# Mutating a minibinder against a Lishizhenia MORN repeat variant

The target, a MORN repeat variant from Lishizhenia (possibly a single domain): MKHLKFLTAVLLSTTLVACGSSDEKKENKTEEQSIDLASLPLKDTTDNNIYQEWYEGHKQIKIKGGLDKDGKRHGVWKFYDVDGKDRSITTYKNGLRHGHTVVYYPNGMLNYKGEYDNDSTVGEWKFYMPDGSISKIVNYDEEK

The starting 64-residue helical minibinder: NPILDNLKFLFALVKSSTSLSPETKLEYFKWIMDQLKMLDNVDEEEVKKLYGETLAEYERVKAQ

The predicted pose of the binder on its target:
């Protein structure tokens, strides 16, 4: 029961290709295929279990990443600024941060990077100044 | 929390900058607030305090 397929199918139905009879593709064209971006849902899950969230206006992706079978974040998740620059890239496993994380300043330079083990900070974390110089290094694995 | 400490530092840096344009400051403040929302393992008063301070400064700069 995949009831909550808040997916691309909704987009397709909103196009109202109502004229979807077969042999008719001759003239149905561009105008009927125009989609009012303001009417599209800002949050969507594809048939391949890919979550997508858009900034208002539906012109720029805000969040994108995979889901596991229970609908939790899984795999590489990317977050974007309104101008399309990467804001962060974080790996999830079954809803928890697990693996590498990288976060960027608005100017595109690296802010910090590190690693999680099921939402716990582990390993070496490096923080940078906006000009790219290293600001701070924290190592969680050096505890006795 | 080193991520929260980094955000506090960045807020202070942006707030005190004389070389950043108002538009760039607004961009950084909004970015800081978004990062604070993503701190899902932190439910502390420090996060709320920084968020409020950043929002106040955002609105102040925007009104100029």

The target site spans strands and loops that mix aromatic residues, such as F79, Y105 and F127, with charged ones, such as R87, R97 and D119. All structures here are computed, and each effect comes from comparing predicted interfaces, not from measurement.

Mutations are always in the binder, and the residues they contact are the target's. Each mutant is built on and compared with the reference, the best design so far.

## N6T/L13Y/Y28R

Problem: The starting binder has no reliable placement on the target. What do N6T/L13Y in helix 1 and Y28R in helix 2 do?

Solution: They are predicted to diminish binding. The placement stays uncertain, so contacts offer no explanation.

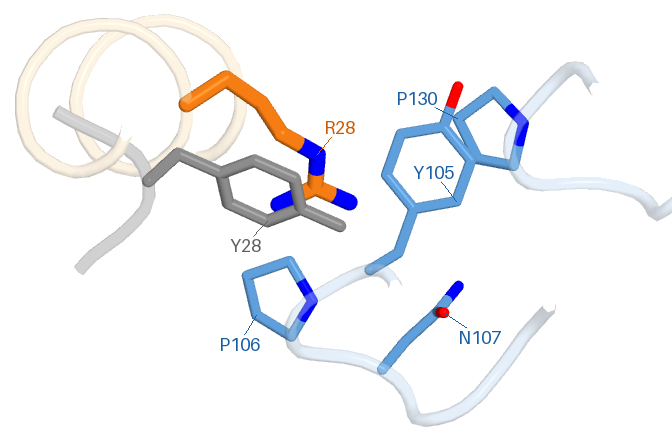
Y28R is shown with target Y105, P106, N107 and P130, with the old side chain gray, the new one orange and target residues blue. Only one of the repeated predictions is pictured each time, with dashes for its possible hydrogen bonds; the discussion ignores those that don't recur across predictions.

## P2I/K8R/Q35M/K37L

Problem: Still without known contacts, how does the binder respond to P2I/K8R in helix 1 and Q35M/K37L in helix 2?

Solution: A large boost in binding is predicted, and this mutant becomes the reference. It docks with I2 against target W125, F127 and Y140, and M35 against R87 and V103; R8 and L37 make no lasting contact. The added hydrophobic contact plausibly helps, though no mutation is tested alone.

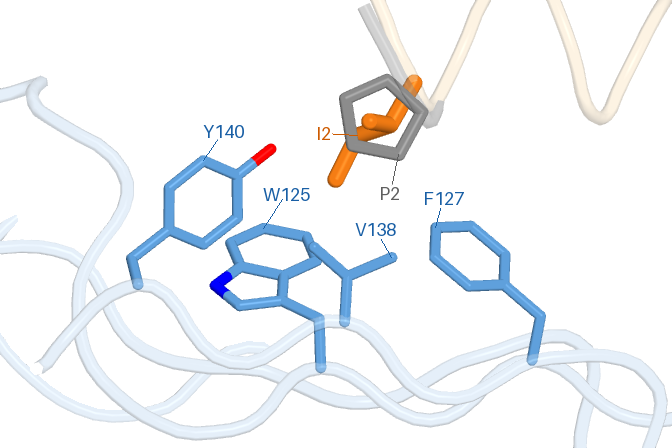
P2I is shown with target W125, F127, V138 and Y140.

## D40E

Problem: Binder loop residue D40 forms a salt bridge with target R97. What does D40E change?

Solution: It is predicted to boost binding and is kept. E40 retains the bridge, rests against R97 and hydrogen-bonds to Y92, while binder I2 trades W125 for V138. The longer reach apparently outweighs the nearby like charge of target D119.

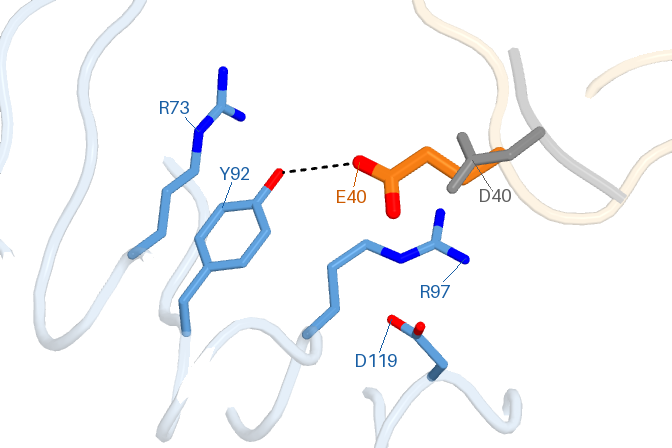
D40E is shown with target R73, Y92, R97 and D119.

## I2M/F9H/E27I/E40W

Problem: Binder I2 touches target F127, V138 and Y140, F9 touches M129, E27 in helix 2 touches P106, and E40 engages Y92 and R97. How does I2M/F9H/E27I/E40W fare?

Solution: Predicted binding diminishes. M2 lies against T121, W125, F127 and Y140, and I27 keeps P106, but H9 only grazes M129 and W40 has no stable partner. Either loss could contribute.

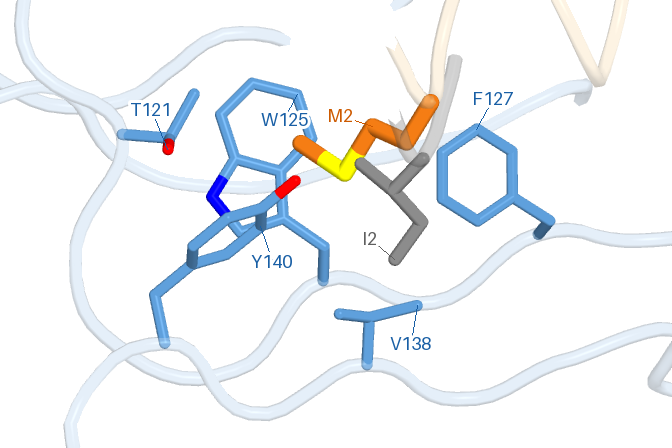
I2M is shown with target T121, W125, F127, V138 and Y140.

## N6S

Problem: Binder N6 hydrogen-bonds to target N111 and lies against F127. What follows from N6S?

Solution: This mutation alone is predicted to diminish binding greatly. S6 still meets F127 but loses the hydrogen bond, probably because serine is too short.

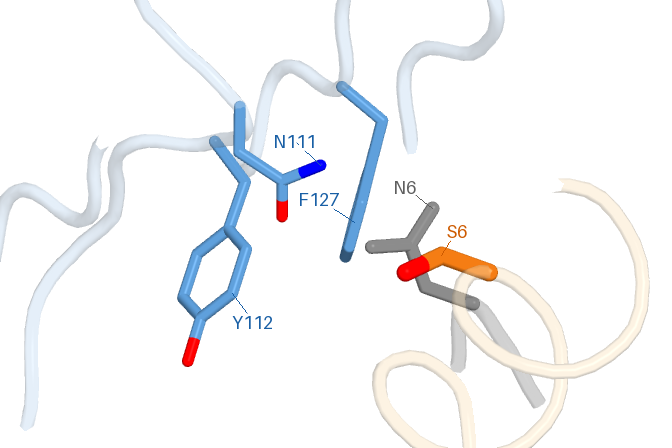
N6S is shown with target N111, Y112 and F127.

## N6D/E27R/E40F

Problem: Binder N6 bonds to target N111, E27 touches P106, and E40 engages Y92 and R97. What about N6D/E27R/E40F?

Solution: The mutant is predicted to diminish binding. D6 keeps the hydrogen bond and R27 adds a salt bridge to D83, but F40 finds no lasting partner. The binder also shifts, parting its W31 from target N111 and its M35 from R87. Losing the acid at 40 is one likely cause.

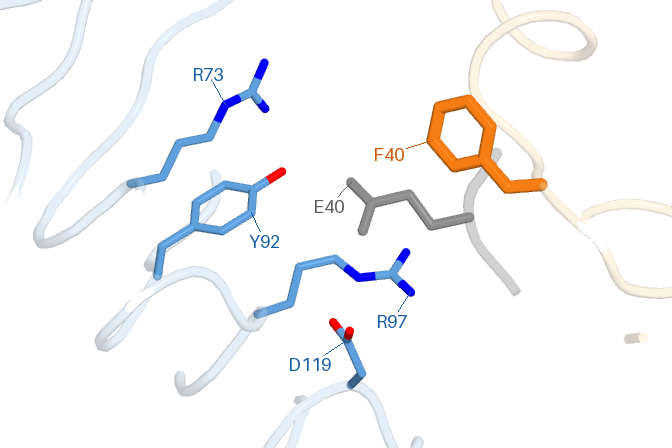
E40F is shown with target R73, Y92, R97 and D119.

## F9H/N41Y

Problem: Binder F9 rests on target M129, and loop residue N41 hydrogen-bonds to D119. What is the effect of F9H/N41Y?

Solution: Predicted binding is sharply diminished. Y41 still bonds to D119 and also leans on it, whereas H9 loses M129. Polar histidine may suit methionine poorly, though the tyrosine could share the blame.

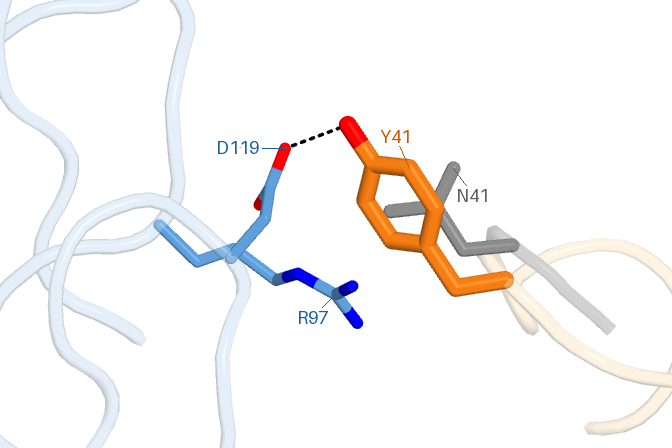
N41Y is shown with target R97 and D119.

## L10I/D34E

Problem: Binder L10 in helix 1 touches target Y105, and D34 in helix 2 lies against R87 in a salt bridge. Does L10I/D34E matter?

Solution: The pair is predicted to boost binding and joins the reference. I10 still meets Y105 and E34 still bridges to R87, so the contacts leave the gain unexplained.

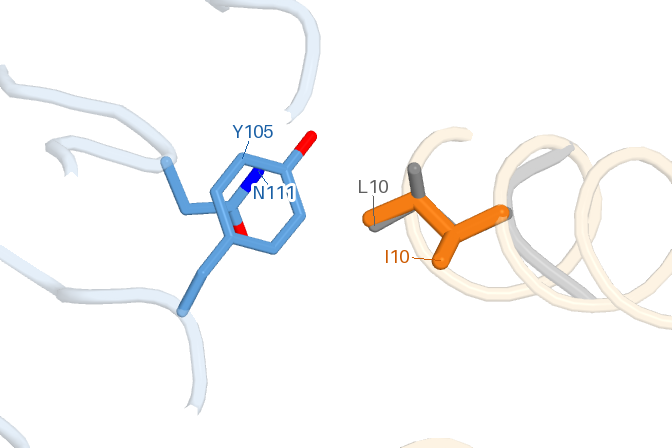
L10I is shown with target Y105 and N111, with the earlier binder superimposed on the mutant's pose.

## F9K/E27Y/M38Q/E40V

Problem: Binder F9 touches target M129, E27 touches P106, M38 in helix 2 touches F79, and E40 pairs with R97. What does F9K/E27Y/M38Q/E40V do?

Solution: It is predicted to diminish binding severely. Y27 keeps P106, but K9 merely brushes S135, Q38 exchanges F79 for a backbone hydrogen bond with R97, and V40 cannot form a salt bridge. Binder Y28 also loses target Y105 and N107, so the damage probably has several sources.

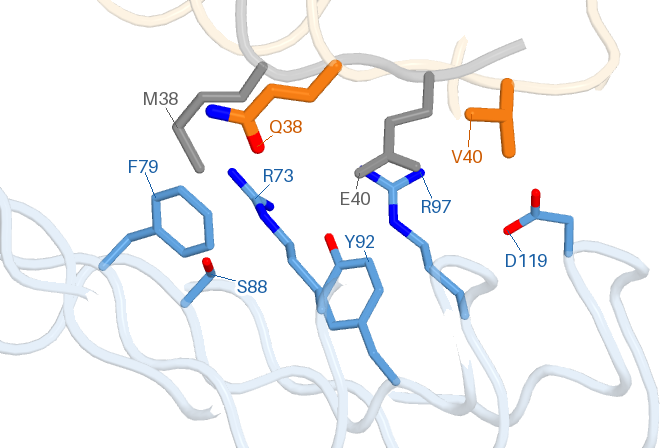
E40V and M38Q are shown with target R73, F79, S88, Y92, R97 and D119.

## E27N/L39I/E40N/K48A

Problem: Binder E27 touches target P106 and E40 pairs with R97, while L39 in the loop and K48 in helix 3 have no regular partners. How does E27N/L39I/E40N/K48A compare?

Solution: Binding is predicted to be much diminished. N27 and N40 only skim their partners, I39 and A48 add no contact, and binder W31 loses target R87. Shorter, neutral asparagine likely lacks the reach and charge these positions use.

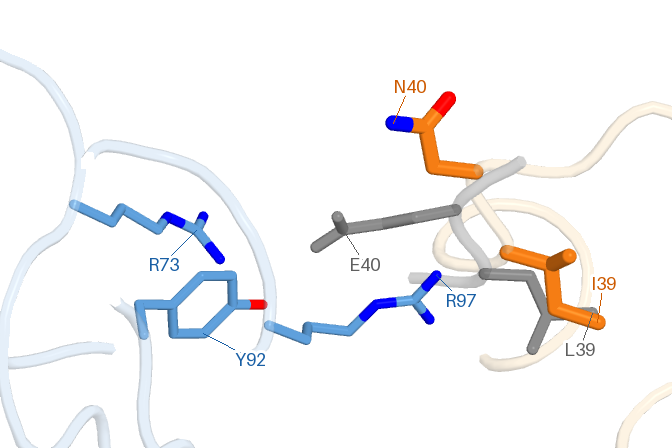
E40N and L39I are shown with target R73, Y92 and R97.

## N1D/S16N/L20W

Problem: Binder N1 at the terminus, S16 in helix 1 and L20 in the following loop make no consistent target contact. What comes of N1D/S16N/L20W?

Solution: The prediction is a boost in binding, and all three are carried forward. Only W20 gains a partner, target P130. Aromatic rings pack well against proline, making this a plausible, though unisolated, cause.

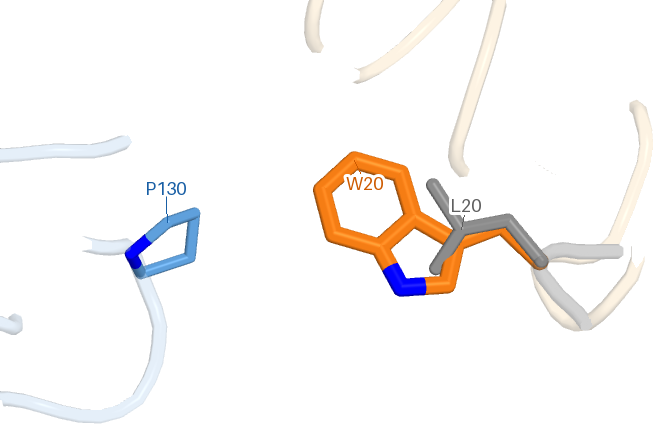
L20W is shown with target P130.

## Y28N

Problem: Binder Y28 lies against target Y105 and P106 and hydrogen-bonds to N107. What happens with Y28N?

Solution: Predicted binding diminishes steeply. N28 retains only P106, apparently too small to replace either the ring's packing or the hydroxyl's reach.

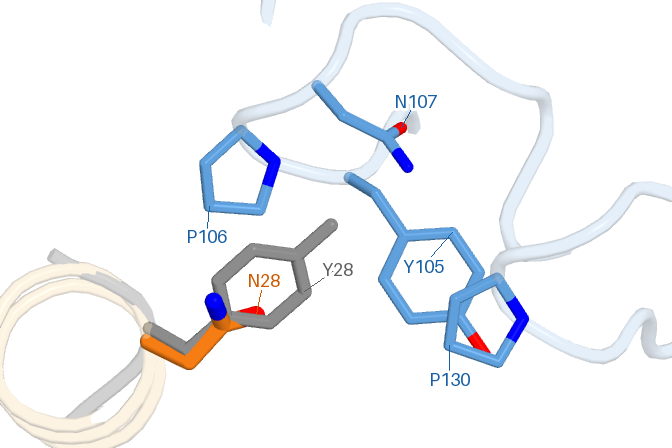
Y28N is shown with target Y105, P106, N107 and P130.

## E27Y/M35A/N41H

Problem: Binder E27 touches target P106, M35 touches R87 and V103, and N41 bonds to D119. Where does E27Y/M35A/N41H lead?

Solution: It is predicted to diminish binding. Y27 and H41 preserve their contacts, but A35 loses V103 and hardly reaches R87, and binder E40 loses its bridge to R97. These losses probably outweigh a new backbone hydrogen bond between binder W31 and target R87.

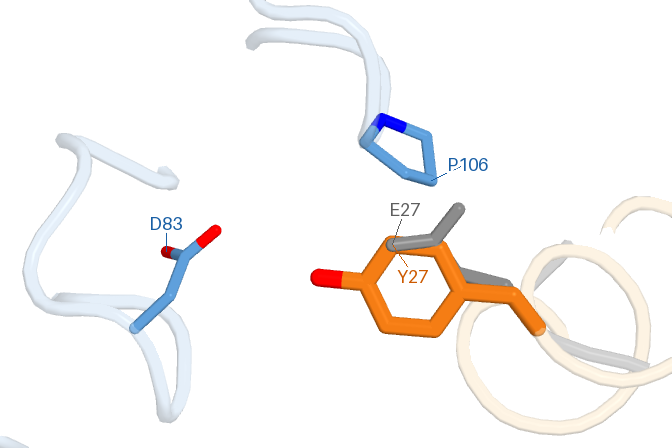
E27Y is shown with target D83 and P106.

## I3W/N6M/I10T/E27R

Problem: Binder I3 in helix 1 touches target Y112 and W125, N6 bonds to N111, I10 touches Y105, and E27 touches P106. How does I3W/N6M/I10T/E27R perform?

Solution: Greatly diminished binding is predicted. W3 loses W125, M6 meets Y112 and F127 but loses the hydrogen bond, and T10 scarcely reaches Y105. Binder W31 also loses target Y104, Y105 and N111. R27 gains a salt bridge to D81, albeit near positive R87, and a bond to the P106 backbone, seemingly too little compensation.

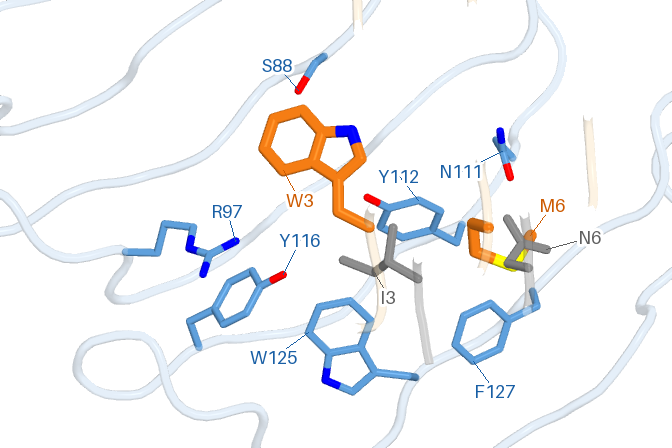
N6M and I3W are shown with target S88, R97, N111, Y112, Y116, W125 and F127.

## Y28L

Problem: Binder Y28 contacts target Y105, P106 and N107. What does the hydrophobic substitution Y28L do?

Solution: Leucine is predicted to diminish binding, though less than asparagine. It too keeps only P106, suggesting that a nonpolar side chain replaces just part of tyrosine's contribution.

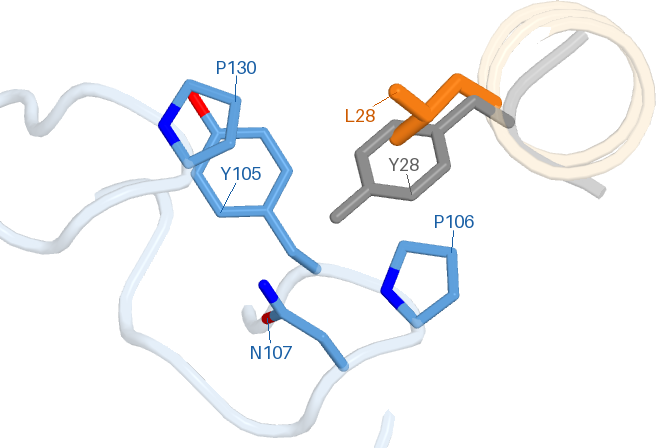
Y28L is shown with target Y105, P106, N107 and P130.

## I3S/E27I/Y28M/E40K

Problem: Binder I3 touches target Y112 and W125, E27 and Y28 meet the loop around P106, and E40 engages Y92 and R97. What results from I3S/E27I/Y28M/E40K?

Solution: The mutant is predicted to diminish binding drastically, and its placement becomes unreliable. Lost packing and a lysine near positive R97 are possible causes, but there are no dependable contacts to check.

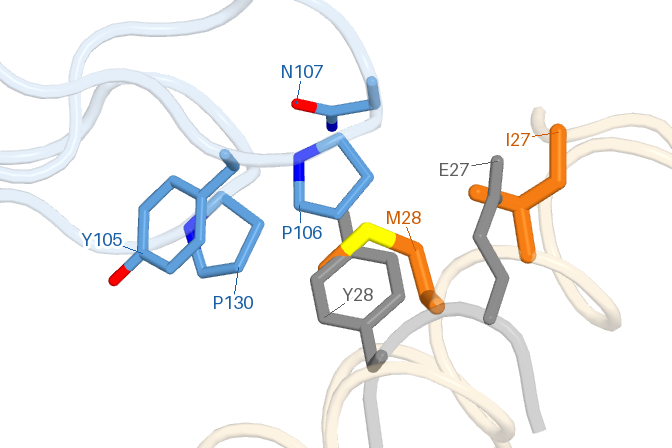
Y28M and E27I are shown with target Y105, P106, N107 and P130.

## What this target wants

The best design combines P2I/K8R/Q35M/K37L, D40E, L10I/D34E and N1D/S16N/L20W. It has a confidently modelled interface and is predicted to bind far better than the start.

Its sequence: DIILDNLRFIFALVKNSTSWSPETKLEYFKWIMEMLLMLENVDEEEVKKLYGETLAEYERVKAQ

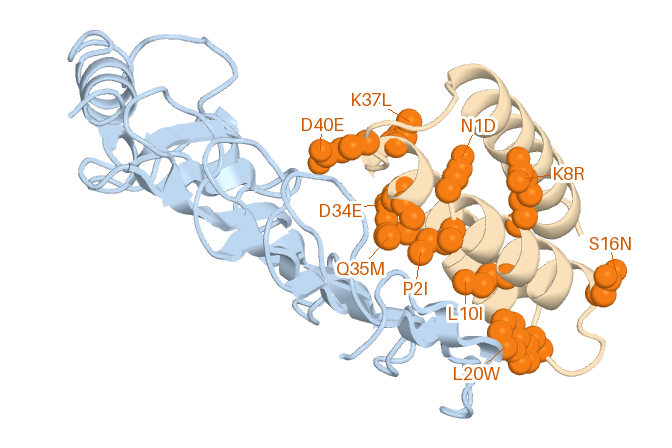
The final complex is shown with the target pale blue, the binder pale orange and side chains that differ from the start as orange spheres.

The predictions favor a hydrophobic face on binder helix 1: I2 and I3 against target Y112, W125, F127 and Y140, I10 against Y105, and F9 and L13 against M129, with loop residue W20 extending to P130. Within that face, N6 supplies a hydrogen bond to target N111.

On helix 2, they favor tyrosine at 28 for target Y105, P106 and N107. Binder W31, never mutated, spans target R87, Y104, Y105, P106 and N111, while M35 and M38 cover V103 and F79. Binder E34 and E40 pair with target R87 and R97, and N41 bonds to D119.

The clearest things to avoid, by these predictions, are serine at binder position 6 and asparagine or leucine at 28. Polar replacements for F9, alanine at 35 and loss of the acid at 40 also look unfavorable, although each appears only alongside other mutations.